# Shaping a nanobody for a chelicerate PDZ domain

How can one binder accommodate greasy side chains and charges of both signs? That is the problem posed by this site on a PDZ domain-containing protein from Chelicerata, where methionine, proline and leucine lie among arginines and acids.

Target: MEQVTRVRLVQFQKNTDEPMGITLKLDEDGRCIVARIMHGGMIHRQATLHVGDEIREINGISVANQTVESLQRMLRDARGSVTFKIVPSYRSAPPPCEYFRINPPPVLERLV

Starting nanobody: EVQLVESGGGLVQAGGSLRLSCVASGIDIEGDILAWYRQPPGNERDWVATINDDDTFYADSVKGRFTVSRDNAKNTLYLQMNSLEPEDTATYYCWDNDEPIWGQGTLVTVSS

Predicted complex (target, then binder):
Amino acid sequence: MEQVTRVRLVQFQKNTDEPMGITLKLDEDGRCIVARIMHGGMIHRQATLHVGDEIREINGISVANQTVESLQRMLRDARGSVTFKIVPSYRSAPPPCEYFRINPPPVLERLV
Amino acid sequence: EVQLVESGGGLVQAGGSLRLSCVASGIDIEGDILAWYRQPPGNERDWVATINDDDTFYADSVKGRFTVSRDNAKNTLYLQMNSLEPEDTATYYCWDNDEPIWGQGTLVTVSS
């Protein structure tokens, strides 16, 4: 039985040098995951991304085979509309628990 | 009770230096995304600097003059401010994203 992966396009505006307010990490399979969301930051206020979301593309550019540092630089340089192609962390229902993040793992996260 | 308390503000002549401290109590800041913001008199609160692990980010207006750092053993975030200019006059606020919580602020006045 074949499983269909649901993807979404989400968009936000980035107009300053301030970090957009998420951290990214690579998981065990090399997937780019939203690890933390800064409270009151751009992403938090727009509610466009959630902890655990997998990022597949940024402005149409695949994240595959890129380092977190390379993705960080790409996003730090981005201005205007930034579009993400994502796989949401939950498929048919909102998370059953608290939306806020508790203590993060320390390794290989990059704030963007 | 979780608390951030800033100190080290004061009156300084242009070209001078100050070191701000932000002492956290009731939480452990290790691993948290931490930031400094400032609010000039009669203006909106502006982002100054962010630190996450070894990554530091600075507003263009302070780059090369200000250094954000932390001492996890003292549970303290620092902002070293060099080559101060009158435009740096503001109340400086410490921010811990992962709580989230703001400090009470410390006033910095830079005279010409």
């Amino acid at each position: 039985m074949e499983q269909v992966t649901r993807v979404r396009l989400v968009q936000f505006q980035k107009n300053t040098d301030e970090p957009m307010g998420i951290t990214l990490k690579l998981d065990e399979d090399g997937r780019c995951i939203v690890a933390r969301i800064m409270h009151g930051g751009m992403i938090h206020r727009q509610a466009t991304l959630h902890v655990g979301d997998e990022i597949r593309e940024i402005n149409g550019i695949s994240v595959a085979n890129q380092t977190v540092e390379s993705l960080q630089r790409m996003l730090r340089d981005a201005r205007g509309s930034v579009t993400f192609k994502i796989v949401p962390s939950y498929r048919s229902a909102p998370p059953p628990c608290e939306y806020f993040r508790i203590n993060p793992p320390p390794v290989l996260e990059r704030l963007v | 009770e979780v608390q951030l308390v800033e100190s080290g503000g004061g009156l300084v002549q242009a070209g001078g230096s100050l070191r701000l401290s932000c002492v956290a109590s009731g939480i452990d800041i290790e691993g948290d995304i931490l930031a400094w913001y400032r609010q000039p008199p009669g203006n909106e609160r502006d982002w100054v600097a962010t630190i996450n692990d070894d990554d530091t980010f600075y507003a263009d207006s302070v780059k090369g003059r200000f250094t954000v750092s932390r001492d996890n053993a003292k549970n303290t975030l620092y902002l070293q401010m060099n080559s101060l200019e009158p435009e740096d006059t503001a109340t400086y606020y410490c921010w811990d994203n992962d709580e989230p919580i703001w400090g009470q602020g410390t006033l910095v006045t830079v005279s010409s």

All structures and outcomes here are computed, and none has been checked by experiment. Numbering is sequential along each chain, not by an antibody scheme. Every change is in the binder, and each mutant is compared with the template, the best design so far.

## Proline 100 to glutamate

Problem: Is predicted binding better or worse with this change?

Solution: Worse. In CDR3, Glu100 keeps proline's contact with target His39 and adds a hydrogen bond, but binder Trp95 loses that histidine. The new bond apparently fails to compensate.

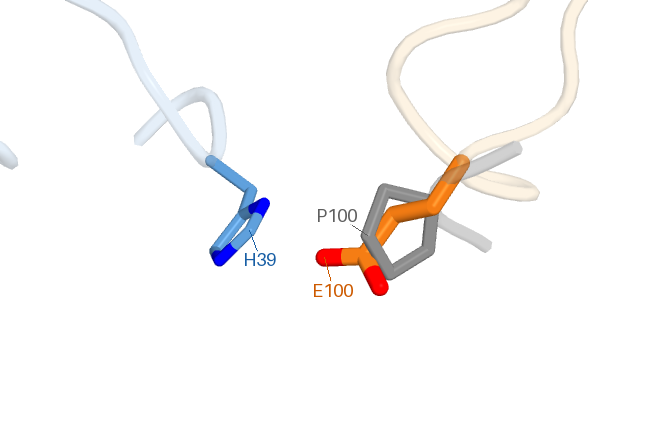
Proline 100 (gray) to glutamate (orange), with target His39 (blue). Here and below, any dashes link polar atoms that lie close in one sampled model; the discussion ignores those that don't recur across predictions.

## Isoleucine 33 to tyrosine, asparagine 52 to lysine, aspartate 53 to tryptophan, aspartate 55 to asparagine

Problem: Would this mutant be expected to bind any differently?

Solution: Yes, far more weakly, and no reliable pose emerges. Lysine puts positive charge where Asn52 hydrogen-bonds to target Arg36, and Asn55 cannot keep the salt bridge to target Arg110. Either could contribute.

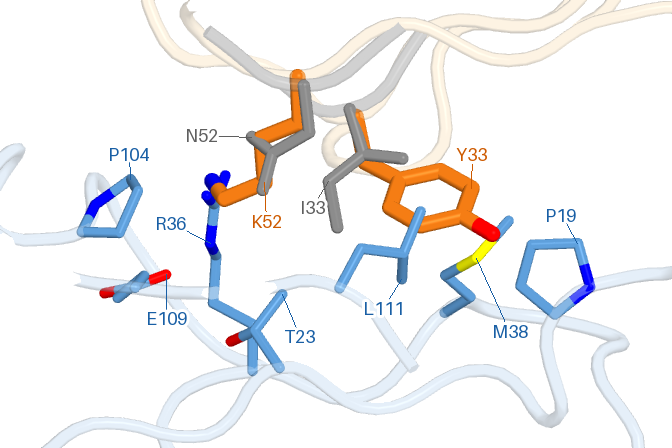
Isoleucine 33 to tyrosine and asparagine 52 to lysine, overlaid near target Arg36 and Leu111.

## Asparagine 52 to phenylalanine, tryptophan 95 to arginine, aspartate 98 to glutamate

Problem: My budget covers only predicted improvements. Does this mutant qualify?

Solution: It qualifies, and becomes the template. In CDR2, Phe52 trades a hydrogen bond for broader packing against target Thr23, Arg36, Glu109 and Leu111. Glu98 keeps the salt bridge to target Arg36, while Arg95 only grazes target His39. The ring plausibly helps, but no change is isolated.

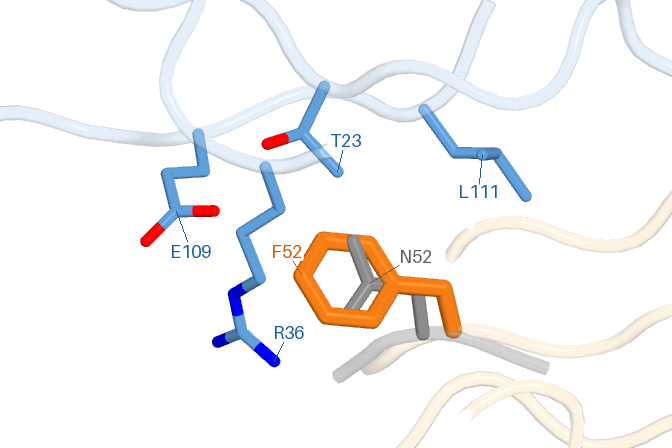
Asparagine 52 to phenylalanine, with target Thr23, Arg36, Glu109 and Leu111.

## Isoleucine 33 to tyrosine, phenylalanine 57 to tryptophan, arginine 95 to serine, asparagine 97 to serine

Problem: Claim: this mutant is a better binder. Agree or disagree?

Solution: Disagree; it is predicted to bind worse. Tyr33 and both serines keep the old contacts, but Trp57 loses target Arg76 and binder Phe52 loses target Arg36 and Glu109. The larger rings may disturb their neighbors.

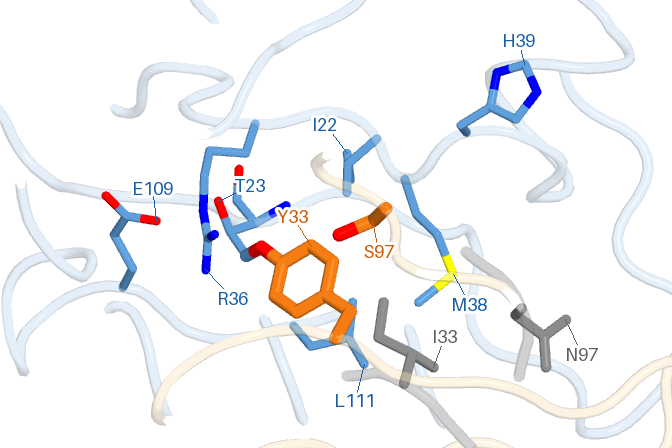
Isoleucine 33 to tyrosine and asparagine 97 to serine, with target Met38, His39 and Leu111.

## Isoleucine 33 to valine, phenylalanine 52 to tyrosine, phenylalanine 57 to alanine

Problem: With these swaps, does the modelled hold change?

Solution: Yes, it loosens. All three positions lose target Leu111. New polar contacts, including a hydrogen bond from Tyr52 to target Glu109, seem not to replace that nonpolar cover.

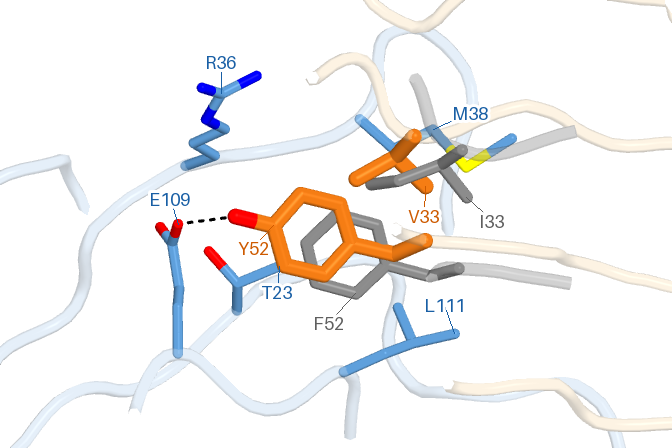
Phenylalanine 52 to tyrosine and isoleucine 33 to valine, with target Met38, Glu109 and Leu111.

## Glycine 31 to glutamate

Problem: Does this improve or worsen predicted binding?

Solution: Neither; it looks about equal, so the template stays. This CDR1 position hydrogen-bonds to target Arg36 through its backbone, which glutamate does too.

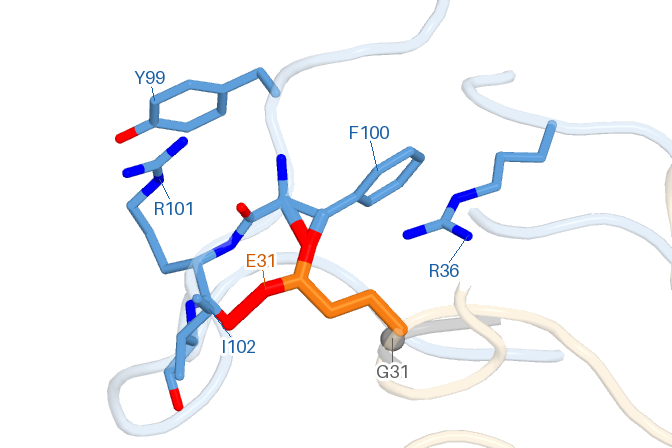
Glycine 31 to glutamate, overlaid near target Arg36.

## Phenylalanine 52 to methionine, aspartate 55 to tyrosine, threonine 56 to tyrosine

Problem: Should we expect any difference in binding?

Solution: Yes, it is much weaker. Met52 misses target Arg36, Tyr55 gives up the salt bridge to target Arg110 though still touching it, and Tyr56 loses a backbone hydrogen bond to target Arg76. These CDR2 losses may add up.

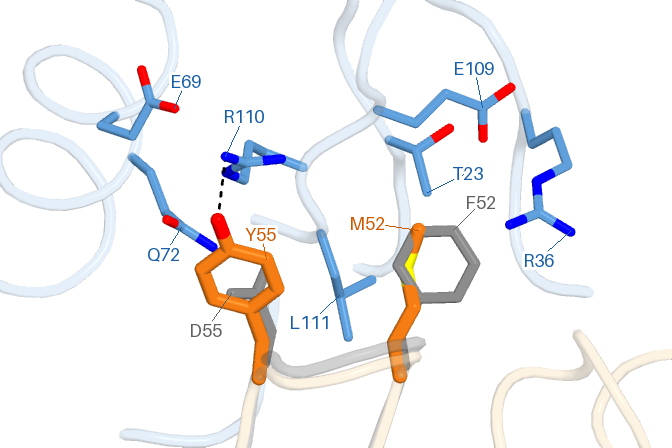
Phenylalanine 52 to methionine and aspartate 55 to tyrosine, with target Arg36, Gln72 and Arg110.

## Phenylalanine 57 to aspartate

Problem: Only predicted gains get funded. Does this change qualify?

Solution: It doesn't; binding is flat. Position 57 leaves target Pro19 and Leu111, but both Asp57 and binder Asp55 form salt bridges to target Arg76. Charge pairing seems to offset the lost packing.

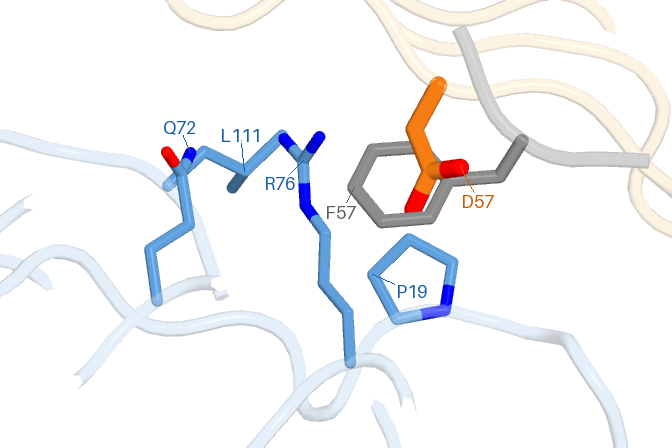
Phenylalanine 57 to aspartate, with target Pro19, Arg76 and Leu111.

## Phenylalanine 52 to glutamine, tyrosine 58 to tryptophan, asparagine 97 to serine

Problem: Claim: this mutant beats the template. Agree?

Solution: Disagree; computed binding is worse. Gln52 hydrogen-bonds to the backbone of target Leu111 but abandons Thr23, Arg36 and Glu109. The other two positions keep their contacts, which casts suspicion on the missing ring.

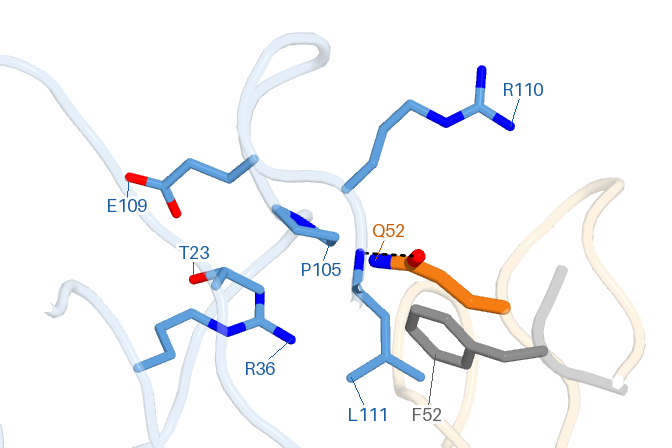
Phenylalanine 52 to glutamine, with target Thr23, Arg36 and Leu111.

## Asparagine 97 to phenylalanine

Problem: Does this swap alter the predicted grip?

Solution: Yes, it holds on better and becomes the template. Phe97 stays against target Met38, whose sulfur-bearing chain probably suits a nonpolar ring. Its backbone bond to target His39 goes, but binder Arg95 now bonds to that backbone, and binder Tyr37 reaches target Glu18.

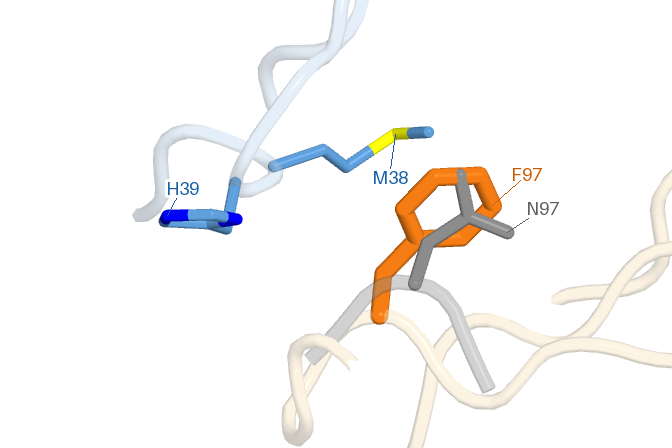
Asparagine 97 to phenylalanine, with target Met38 and His39.

## Glycine 31 to leucine, aspartate 32 to glutamate, aspartate 55 to glycine

Problem: Better or worse, by prediction?

Solution: Neither, so the template stays. The pose shifts, Glu32 lacks the old salt bridge to target Arg101, and Gly55 touches nothing steadily. Other binder residues may compensate: Tyr37, Thr50 and Asp54 pick up target Met38, Leu111 and Gln72, respectively.

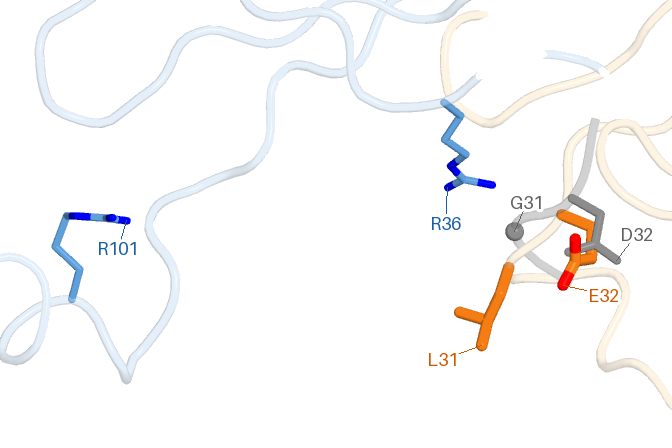
Glycine 31 to leucine and aspartate 32 to glutamate, with target Arg36 and Arg101.

## Isoleucine 33 to valine, phenylalanine 52 to glutamate, arginine 95 to tryptophan, phenylalanine 97 to leucine

Problem: Would these changes affect computed binding?

Solution: Yes, it is far weaker, with no trustworthy pose. Both phenylalanine rings go, and an acid replaces the one beside target Glu109 and Leu111, probably a poor setting for negative charge.

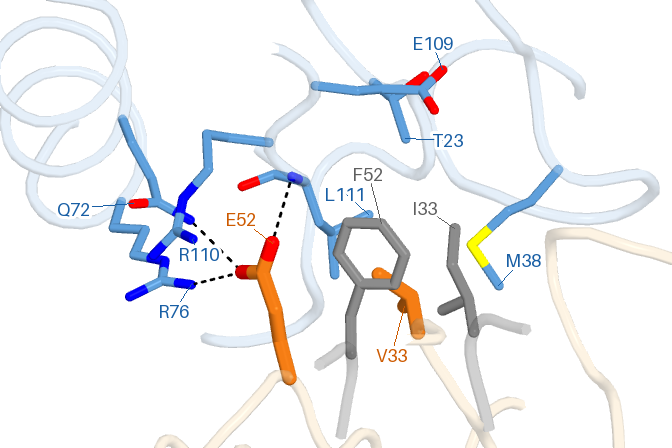
Phenylalanine 52 to glutamate and isoleucine 33 to valine, with target Met38, Glu109 and Leu111.

## Phenylalanine 57 to tyrosine, alanine 59 to leucine, phenylalanine 97 to tryptophan

Problem: I can afford only mutants predicted to bind better. Is this one?

Solution: It isn't; binding goes down. Trp97 extends to target Gly21, Ile22 and Leu111, but Tyr57 exchanges target Pro19 and Arg76 for a hydrogen bond to Gln72. Binder Asp55 and Asp60 also lose hydrogen bonds, so a local gain may be outweighed elsewhere.

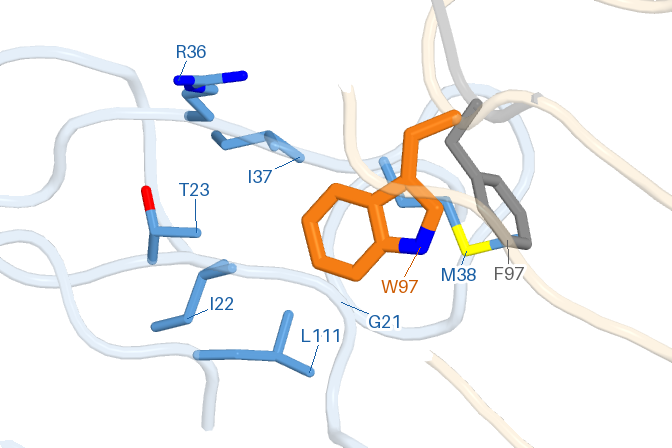
Phenylalanine 97 to tryptophan, with target Gly21, Ile22, Met38 and Leu111.

## Isoleucine 33 to valine, threonine 50 to glycine, tyrosine 58 to phenylalanine, arginine 95 to tyrosine

Problem: Claim: these changes improve binding. Agree or disagree?

Solution: Disagree; predicted binding is worse. Val33 and Tyr95 preserve the old contacts, positions 50 and 58 lose faint ones, and binder Tyr37 leaves target Glu18. Such small differences explain little.

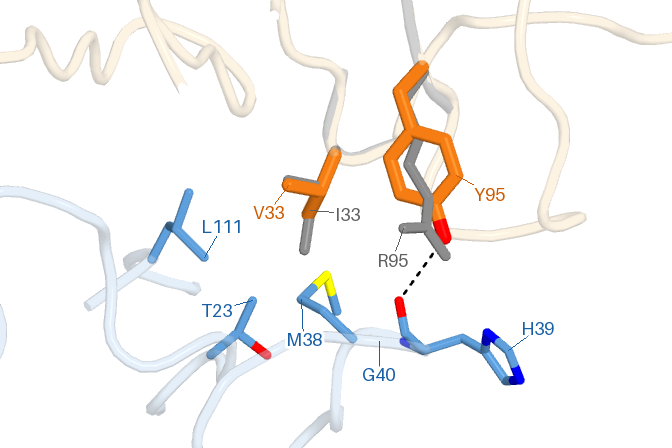
Isoleucine 33 to valine and arginine 95 to tyrosine, with target Met38, His39 and Leu111.

## Glutamate 30 to serine, phenylalanine 57 to tyrosine, arginine 95 to tryptophan, proline 100 to glutamate

Problem: Is this mutant expected to hold on any differently?

Solution: Yes, less well. Tyr57 adds a hydrogen bond to the backbone of target Leu111, but Trp95 loses arginine's bond to target His39. The binder's framework also drops contacts with target Asp17 and Glu18, and these losses may dominate.

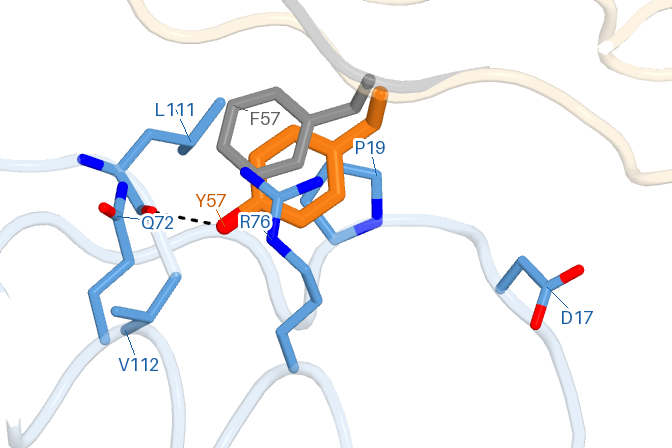
Phenylalanine 57 to tyrosine, with target Pro19, Arg76 and Leu111.

## Aspartate 55 to tryptophan, phenylalanine 57 to serine, alanine 59 to valine

Problem: Tell me whether modelled binding gets better or worse.

Solution: Much worse. Trp55 rests against target Gln72 without aspartate's hydrogen bond or salt bridge. Ser57 hydrogen-bonds to target Arg76 but leaves Pro19 and Leu111. Unlike the earlier Asp57 mutant, this one has no new charge pair to compensate.

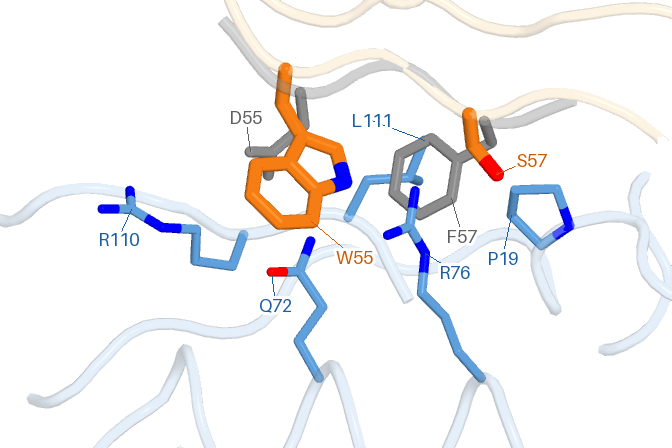
Aspartate 55 to tryptophan and phenylalanine 57 to serine, with target Gln72, Arg76 and Arg110.

## Isoleucine 33 to serine, threonine 50 to leucine, aspartate 55 to glutamine, proline 100 to glutamate

Problem: Would predicted binding differ from the template's?

Solution: Yes, it is stronger, making this the template. In a shifted pose, Leu50 lies against target Pro19 and Met38, perhaps using room freed by the smaller Ser33. Gln55 makes no steady contact, but binder Asp53 gains a salt bridge to target Arg36. Glu100 hydrogen-bonds to target His39, as in the first mutant, where it hurt. The credit belongs to the combination.

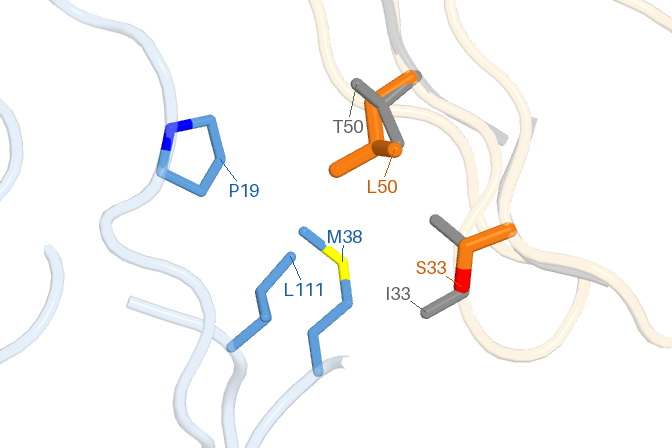
Isoleucine 33 to serine and threonine 50 to leucine, overlaid near target Pro19, Met38 and Leu111.

## Leucine 50 to phenylalanine, phenylalanine 52 to leucine, phenylalanine 97 to tyrosine

Problem: Does this mutant earn a place in a budget for predicted gains?

Solution: It doesn't; binding falls sharply. Phe50 reaches target Leu111, but Leu52 only brushes target Thr23 and Arg36, and Tyr97 loses target Gly40. The pose moves, breaking binder Asp53's salt bridge. Moving the ring from 52 to 50 may spoil the fit.

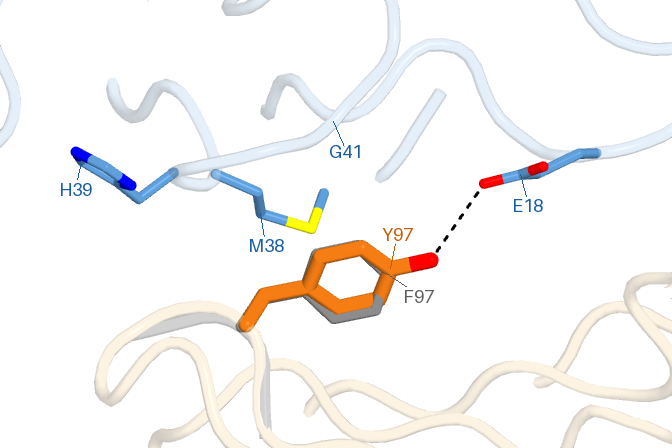
Phenylalanine 97 to tyrosine, overlaid near target Met38 and His39.

## Phenylalanine 52 to tryptophan, alanine 59 to aspartate, phenylalanine 97 to glutamate, glutamate 98 to glutamine

Problem: Claim: this mutant outperforms the template. Agree?

Solution: Disagree; it is predicted to bind far worse, and its pose is uncertain. Charge replaces the ring on target Met38, an acid appears near target Asp17, and Trp52 may be too bulky. Any could be responsible.

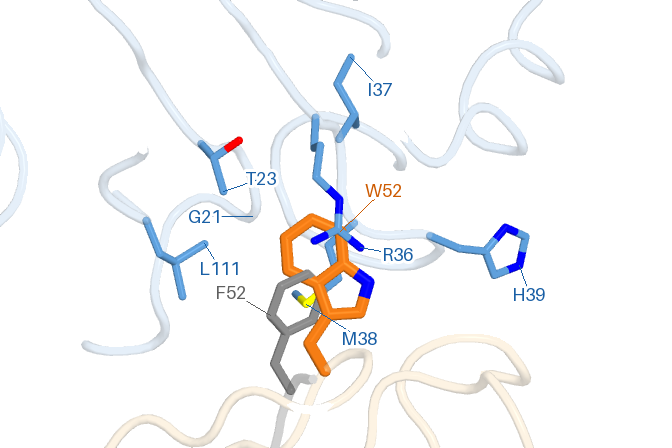
Phenylalanine 52 to tryptophan, with target Thr23, Arg36, Met38 and Leu111.

## What this target wants

The best design carries Ser33, Leu50, Phe52, Gln55, Arg95, Phe97, Glu98 and Glu100. It has a confidently modelled interface and is predicted to bind far better than the starting nanobody.

Final nanobody: EVQLVESGGGLVQAGGSLRLSCVASGIDIEGDSLAWYRQPPGNERDWVALIFDDQTFYADSVKGRFTVSRDNAKNTLYLQMNSLEPEDTATYYCRDFEEEIWGQGTLVTVSS

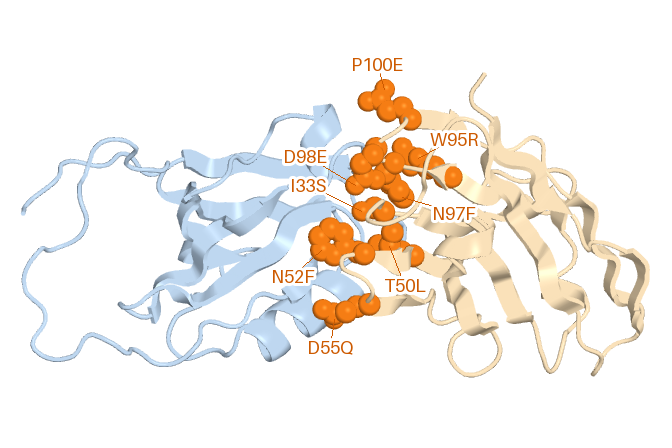
The final complex, with the target pale blue, the binder pale orange and changed side chains as orange spheres.

The predictions favor nonpolar cover around target Met38, supplied by binder Leu50, Phe52 and Phe97, with a small Ser33 alongside. Phe97 is the only improvement shown in isolation. Phe52 also spans target Thr23, Arg36 and Leu111, and every mutant replacing it fares worse, though always with other changes present.

Around this core, the favored design pairs binder Asp53 and Asp60 with target Arg36 and Arg76, and hydrogen-bonds binder Arg95 and Glu100 to target Gly40 and His39. Framework Tyr37 and Trp47 cover the target's Asp17 to Pro19 loop. Position 31 appears tolerant, and position 57 accepts phenylalanine or, on an earlier template, aspartate.

The predictions discourage charge at 52 or 97 and large rings at 33 or 55, although that evidence comes from combined changes. They also warn against prizing an extra hydrogen bond when it costs packing nearby.